Interface substitutions in a nanobody designed against an Acidobacteriota response regulatory domain

The starting design was a nanobody modelled with its three CDR loops and part of its framework against a largely helical face of the target, a response regulatory domain-containing protein from Acidobacteriota. All structures and binding outcomes described here were computed, and none was measured.

Target sequence: MSTRPRRDRPLVLIVDDDLASRELLASYLEPEGYAVVIVSSGTAAIEEARRLLPDLVVTDVLMPGHGGLQTLFVLRNMPETSEIPAIVVSGISPRILDLMPAAAYLVKPVERQKFVETVLNCLNFPSAKKPDRLPH

Starting nanobody sequence: QVQLVESGGGLVRTGGSLRLSCAASGSSTGGYLFKWYRQAPGLQREWIATIYDDDITSYASSVEGRFTGSRENEETVYLYLNNLEPEDTAVYYCEVVDFDTFESYWGQGTQVTVSS

Here is the predicted structure of the unmutated complex.
């Protein structure tokens, strides 16, 4: 059962509470022909992901309140969004990704070519996903 | 540690309605995600709903349109069971995930029995 719309241009949802960061990431993607939607909070990300069913979510881990990990966890626990691949971007290389699977992980500052290549790979070769792993 | 109390189960006739509740008690700064499951005799436990808040909920196709989840507050959710059918007979379980730890906690379940 397909839950995502067919699109001429892949749609990327960028989630980051830092204006400079999300503008930078959008500036990397738009010349590559992607459609981009930007939100600044985890709750907005969940609402927009459910509404738009983007082809990829790019989220920062370190956001107040509803951080990127909570966002990913919620999306994974709803069938309509559970298969959307995610890239996690962080200023630190957290080992917490063992608890919250993502298609890729990038460390800030994010270089243009590495980001664009990672996005392309995630869109072309989505990782096989296991059911969400919960801590014991 | 989080403790859960489910309630609201009972015996109803086909077409009837029930309201289940799940109340979590504990100290969470990040809050909780609530999920409902059910287990009919001889079957495996089936996910039926995820409740983040009143407007952000998701349902299994077997119950969509008949069951509605809502969130009363940070610690309590309801599941409204409408147009019940005999195949909805099961023990209904609430699972809570604590966003501080991503650990799961489960209630003991509440029995729903739907008679012909």
């Amino acid at each position: 059962m397909s839950t995502r719309p067919r699109r001429d241009r892949p749609l990327v949802l960028i989630v980051d509470d830092d204006l400079a960061s999300r503008e930078l990431l959008a500036s990397y993607l738009e010349p590559e022909g992607y459609a981009v939607v930007i939100v600044s909070s985890g709750t907005a990300a969940i609402e927009e992901a459910r509404r738009l069913l983007p082809d990829l979510v790019v989220t920062d881990v370190l956001m107040p309140g509803h951080g990127g990990l909570q966002t990913l966890f919620v999306l994974r626990n709803m069938p309509e969004t559970s298969e959307i691949p995610a890239i996690v971007v962080s200023g630190i290389s957290p080992r917490i990704l063992d608890l919250m699977p993502a298609a890729a992980y990038l460390v800030k500052p994010v270089e243009r070519q590495k980001f664009v290549e990672t996005v392309l790979n995630c869109l072309n070769f989505p990782s096989a996903k296991k059911p969400d792993r919960l801590p014991h | 540690q989080v403790q859960l109390v489910e309630s609201g189960g009972g015996l109803v006739r086909t077409g009837g309605s029930l309201r289940l509740s799940c109340a979590a008690s504990g100290s969470s700064t990040g809050g909780y995600l609530f999920k409902w499951y059910r287990q009919a005799p001889g079957l495996q436990r089936e996910w039926i709903a995820t409740i983040y808040d009143d407007d952000i909920t998701s349902y299994a196709s077997s119950v969509e349109g008949r069951f509605t989840g809502s969130r009363e507050n940070e610690e309590t959710v309801y599941l409204y069971l409408n147009n019940l059918e005999p195949e909805d007979t099961a023990v209904y379980y609430c699972e809570v995930v604590d966003f501080d730890t991503f650990e799961s906690y489960w209630g003991q379940g509440t029995q729903v029995t739907v008679s012909s």

Residues are numbered sequentially along each chain, without an antibody scheme. The binder's L33 (CDR1) and V97, F99 and F102 (CDR3) gathered around target F73. In CDR2, Y52 reached target T43 and H66, while residues 56 to 58 lay along target R50, M78 and E80. Binder K35 and T50 hydrogen-bonded to target N77, and framework W47 rested on target P79. Each mutant was made from, and compared with, the reference, meaning the best design up to that point.

(1) Y52W was predicted to make the nanobody bind worse. The tyrosine had hydrogen-bonded to target T43 and H66 and lain against I46, H66 and V74, whereas tryptophan kept only V74. Binder L33 gained contact with target V74, but binder I56 lost target E47. The larger ring, lacking a hydroxyl, apparently could not reproduce the tyrosine's fit.

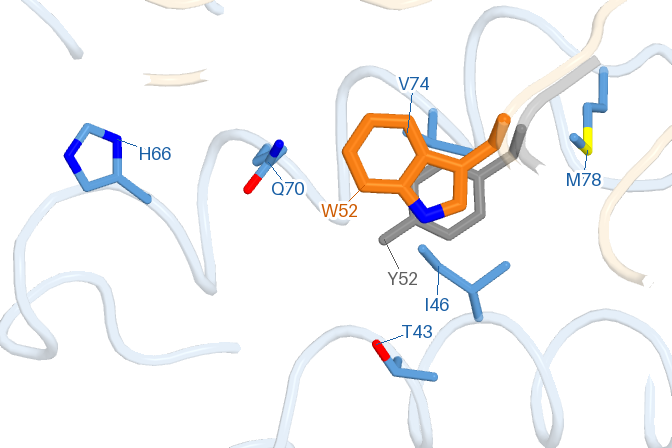
Y52W beside target T43, I46, H66 and V74, with the old side chain gray, the new one orange and target residues blue. In every panel, a dashed line is a polar contact in that particular model; the text follows the consensus of the predictions, so the two can differ.

(2) Upon F102W, the predicted complex formed far less readily. This CDR3 phenylalanine had sat among target L69, Q70, F73 and M100, and the mutant could not be placed reliably. Tryptophan is also aromatic, so its extra bulk may have been the difficulty.

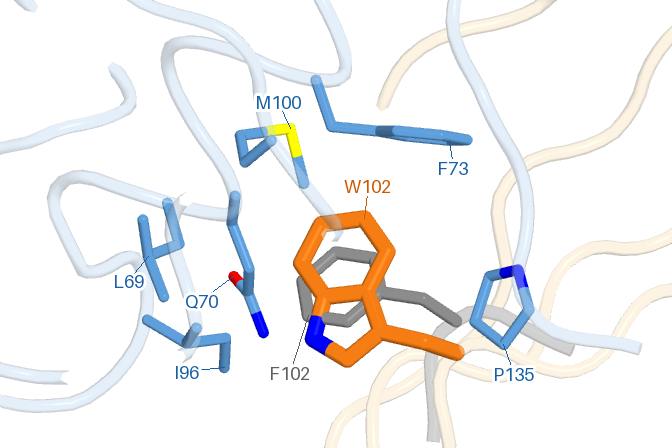
F102W, laid onto the earlier pose, near target L69, Q70, F73 and M100.

(3) Predicted binding after Y52H was far worse than that of the reference, and no dependable pose emerged. Histidine offers a ring and hydrogen-bonding groups, but it is shorter than tyrosine and probably could not reach target T43 and H66 while covering I46 and V74.

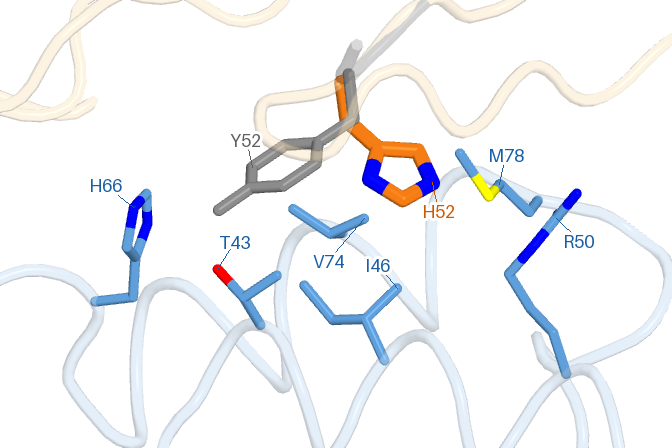
Y52H, laid onto the earlier pose, near target T43, I46, H66 and V74.

(4) Benchmarked against the reference, the L33S mutant ranked far lower for predicted binding. The leucine had leaned on target F73 and N77, and with serine the nanobody's position became uncertain. A small polar side chain would presumably leave part of the F73 ring uncovered.

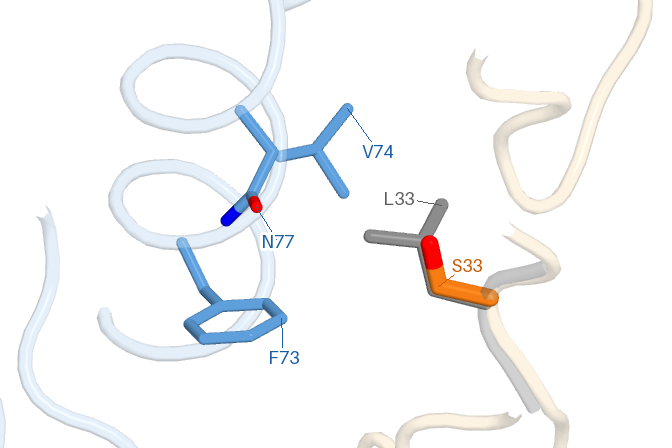
L33S, laid onto the earlier pose, near target F73, V74 and N77.

(5) V97D appeared to leave predicted affinity far lower. The valine had touched target F73, and the mutant gave no trustworthy arrangement of the chains. Burying a carboxylate against a phenyl ring strips it of water without supplying a partner, which could account for the loss.

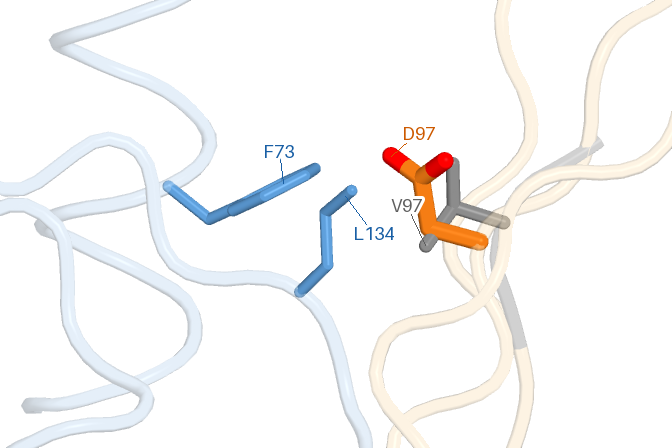
V97D with target F73 and L134.

(6) T57I was predicted to make the nanobody bind better. Both threonine and isoleucine hydrogen-bonded to target R50 through the binder's backbone, so the contacts did not explain the gain. The more hydrophobic side chain may have suited the local structure of CDR2. This mutant became the reference, and I57 was carried forward.

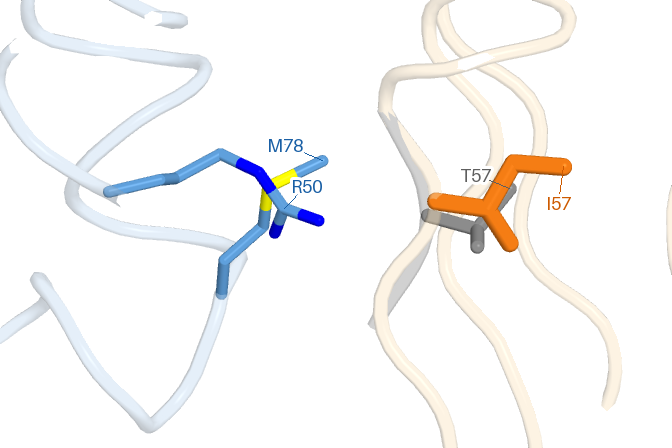
T57I with target R50 and M78.

(7) With Y52T, the complex was predicted to form far less readily, and its geometry was left unresolved. Threonine retains a hydroxyl but holds it close to the backbone, probably too far from target T43 and H66, and has no ring to lay against I46.

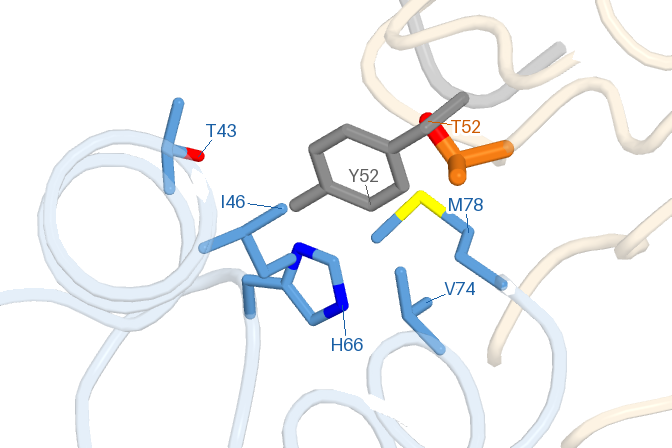
Y52T with target T43, I46, H66 and V74.

(8) Computed binding after S58Q fell far below that of the reference. The serine had fitted against target M78 and hydrogen-bonded to E80, whereas the mutant had no reliable binding mode. Glutamine can also donate hydrogen bonds, so its length was the likelier problem.

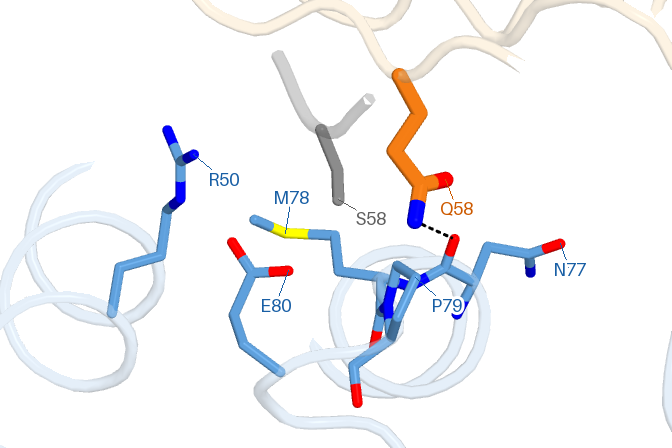
S58Q with target R50, M78, P79 and E80.

(9) Set against the reference, the Y52I mutant ranked far lower for predicted binding and could not be positioned with confidence. Isoleucine might suit target I46 and V74, but it cannot replace the tyrosine's hydrogen bonds to T43 and H66. Hydrophobicity alone seemed insufficient here.

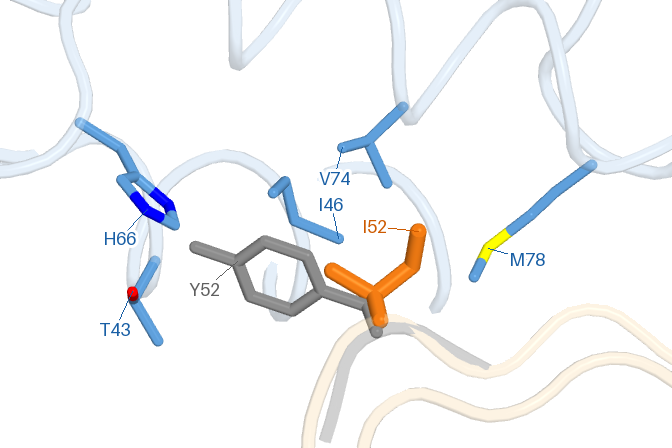
Y52I, laid onto the earlier pose, near target T43, I46, H66 and V74.

(10) Y52S left the expected affinity far lower. Of the tyrosine's partners, serine kept only target V74, and the nanobody shifted. Binder D54 took over hydrogen bonding to target T43 and H66, while binder L33 came away from target F73. Restoring those bonds from another position evidently did not compensate for the missing ring and the altered pose.

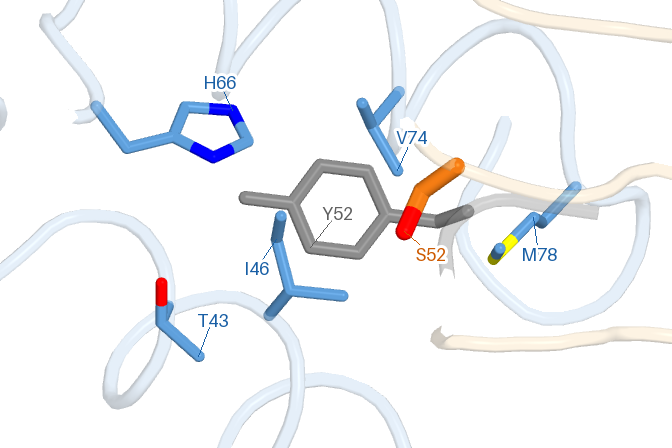
Y52S with target T43, I46, H66 and V74.

(11) V97T was predicted to make the nanobody bind far worse, with no well-defined pose. Threonine has nearly the shape of valine, but carries a hydroxyl in place of one methyl group. The result suggested that even modest polarity was unwelcome beside target F73.

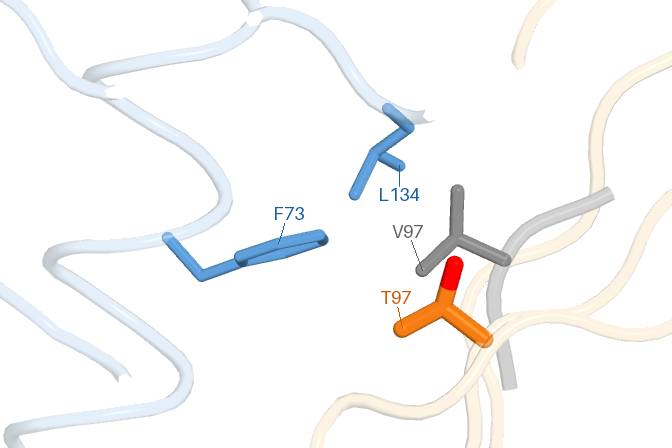
V97T with target F73 and L134.

(12) Upon I57E, the modelled complex formed less readily. The backbone hydrogen bond to target R50 persisted, but glutamate made no salt bridge with that arginine, and binder Y52 lost its hydrogen bond to target T43. The substitution may have disturbed the seating of CDR2, and I57 was retained.

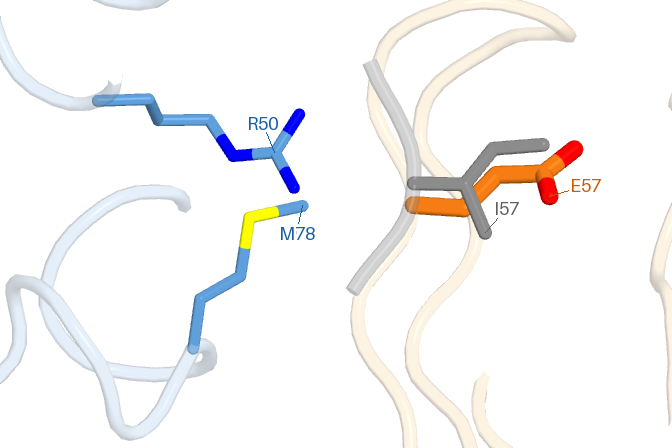
I57E with target R50 and M78.

(13) Predicted binding after V97L was far poorer than that of the reference, and the placement was again unreliable. Leucine is nonpolar like valine, but longer and differently branched. Taken with the aspartate and threonine mutants, this implied that the position against target F73 selected for shape as well as hydrophobicity.

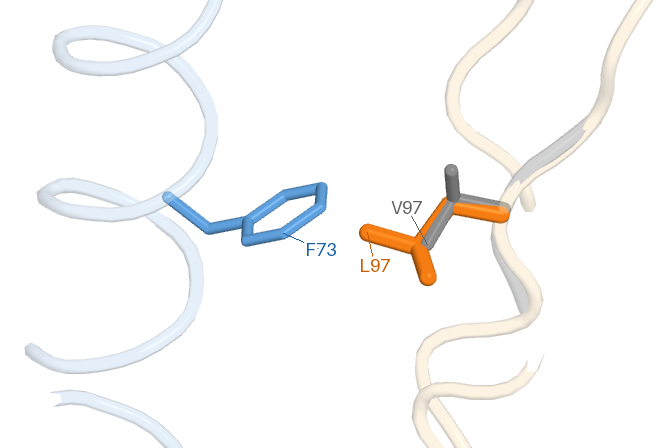
V97L, laid onto the earlier pose, near target F73.

(14) Compared with the reference, the I56D mutant ranked far lower for predicted binding and yielded no credible pose. The isoleucine had nestled among target I46, E47, R50 and M78. Aspartate would remove that nonpolar cover and bring a negative charge near E47, costs that the neighbouring R50 apparently could not offset.

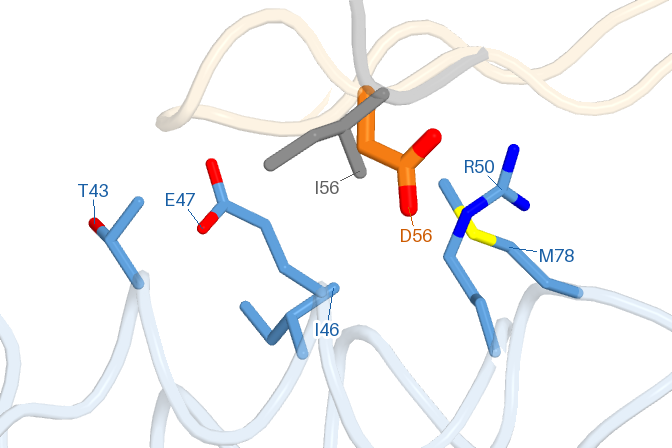
I56D, laid onto the earlier pose, near target I46, E47, R50 and M78.

(15) F99K appeared to lower the computed affinity greatly. In the reference, this phenylalanine lay against target Q70 and V74, but the lysine mutant could not be seated with any certainty. A flexible, charged side chain was probably a poor replacement for a flat ring on this uncharged patch.

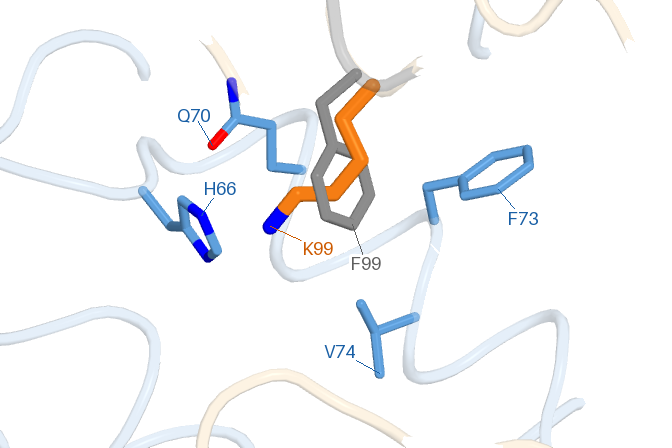
F99K, laid onto the earlier pose, near target H66, Q70, F73 and V74.

(16) F99S was predicted to make the nanobody bind far worse, likewise without a reliable pose. Since serine carries no charge, the shared loss of the ring's surface against target Q70 and V74 was the simplest explanation for both results at this position.

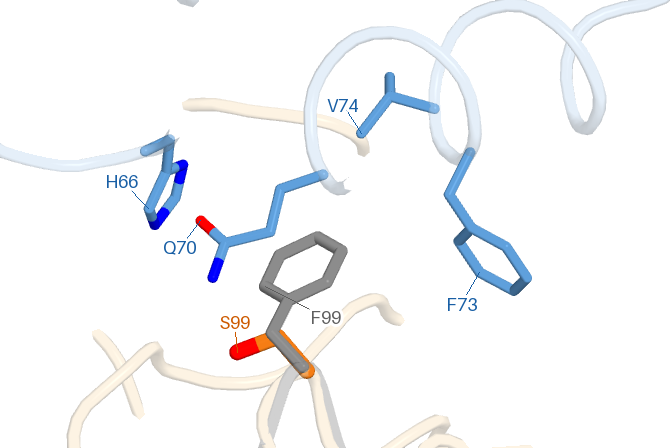
F99S, laid onto the earlier pose, near target H66, Q70, F73 and V74.

(17) Upon D55R, the predicted complex formed more readily. The aspartate had only grazed target R50, whereas arginine formed a salt bridge with target E47. Binder F99 also gained a backbone hydrogen bond to target Q70. The long, positive side chain probably helped by pairing with an acidic residue that aspartate would tend to repel. This mutant, which kept I57, became the reference.

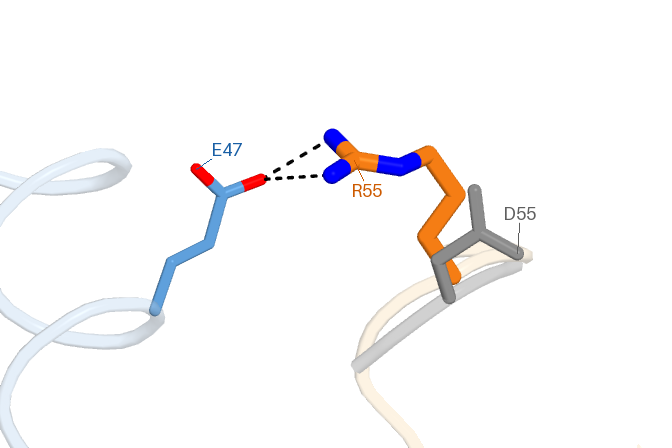
D55R with target E47.

(18) Modelled binding after L33N was far worse than that of the reference. The leucine had been in contact with target F73, V74 and N77, and the mutant's orientation could not be established. Asparagine is close to leucine in size, so this result and that of serine together pointed to a need for nonpolar character.

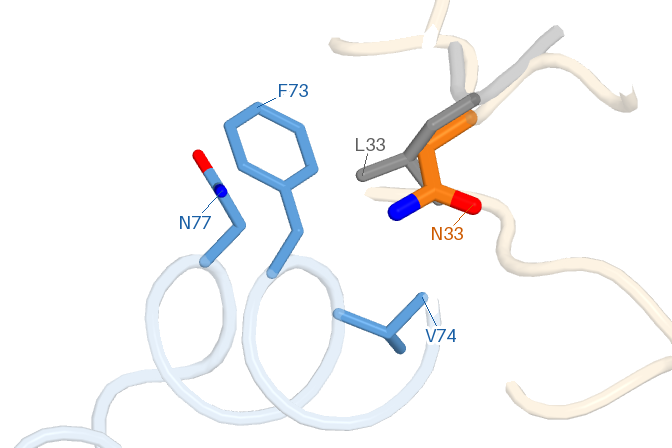
L33N, laid onto the earlier pose, near target F73, V74 and N77.

The best design overall was mutant 17, carrying T57I and D55R. Its predicted binding was far better than that of the starting design, although its interface was modelled with only moderate confidence.

Final nanobody sequence: QVQLVESGGGLVRTGGSLRLSCAASGSSTGGYLFKWYRQAPGLQREWIATIYDDRIISYASSVEGRFTGSRENEETVYLYLNNLEPEDTAVYYCEVVDFDTFESYWGQGTQVTVSS

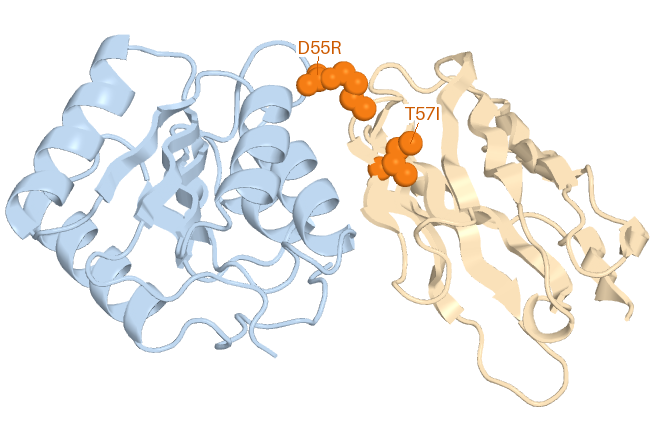
The whole final complex, with the target pale blue, the binder pale orange and the side chains changed from the start as orange spheres.

Taken together, the predictions favored a close-fitting nonpolar cluster over the target helix bearing L69, Q70, F73 and V74. On the binder, this meant leucine at 33, valine at 97 and phenylalanines at 99 and 102. At 52 they favored tyrosine, which alone among the residues tried combined packing on target I46 and V74 with hydrogen bonds to T43 and H66. They also preferred a hydrophobic side chain at 56, against target I46 and M78, and a small hydrogen-bonding one at 58, facing target E80. Binder K35, W47 and T50 contacted target N77 to P79 but were never varied, so their importance remained untested.

The predicted gains came at CDR2 positions whose original side chains did little at the interface, with arginine at 55 pairing with target E47 and isoleucine at 57 preserving the backbone bond to target R50. The models argued against polar or charged residues at 33, 97 and 99, larger side chains at 58, 97 and 102, replacement of Y52, and acidic residues at 55 to 57, despite the nearby target arginine.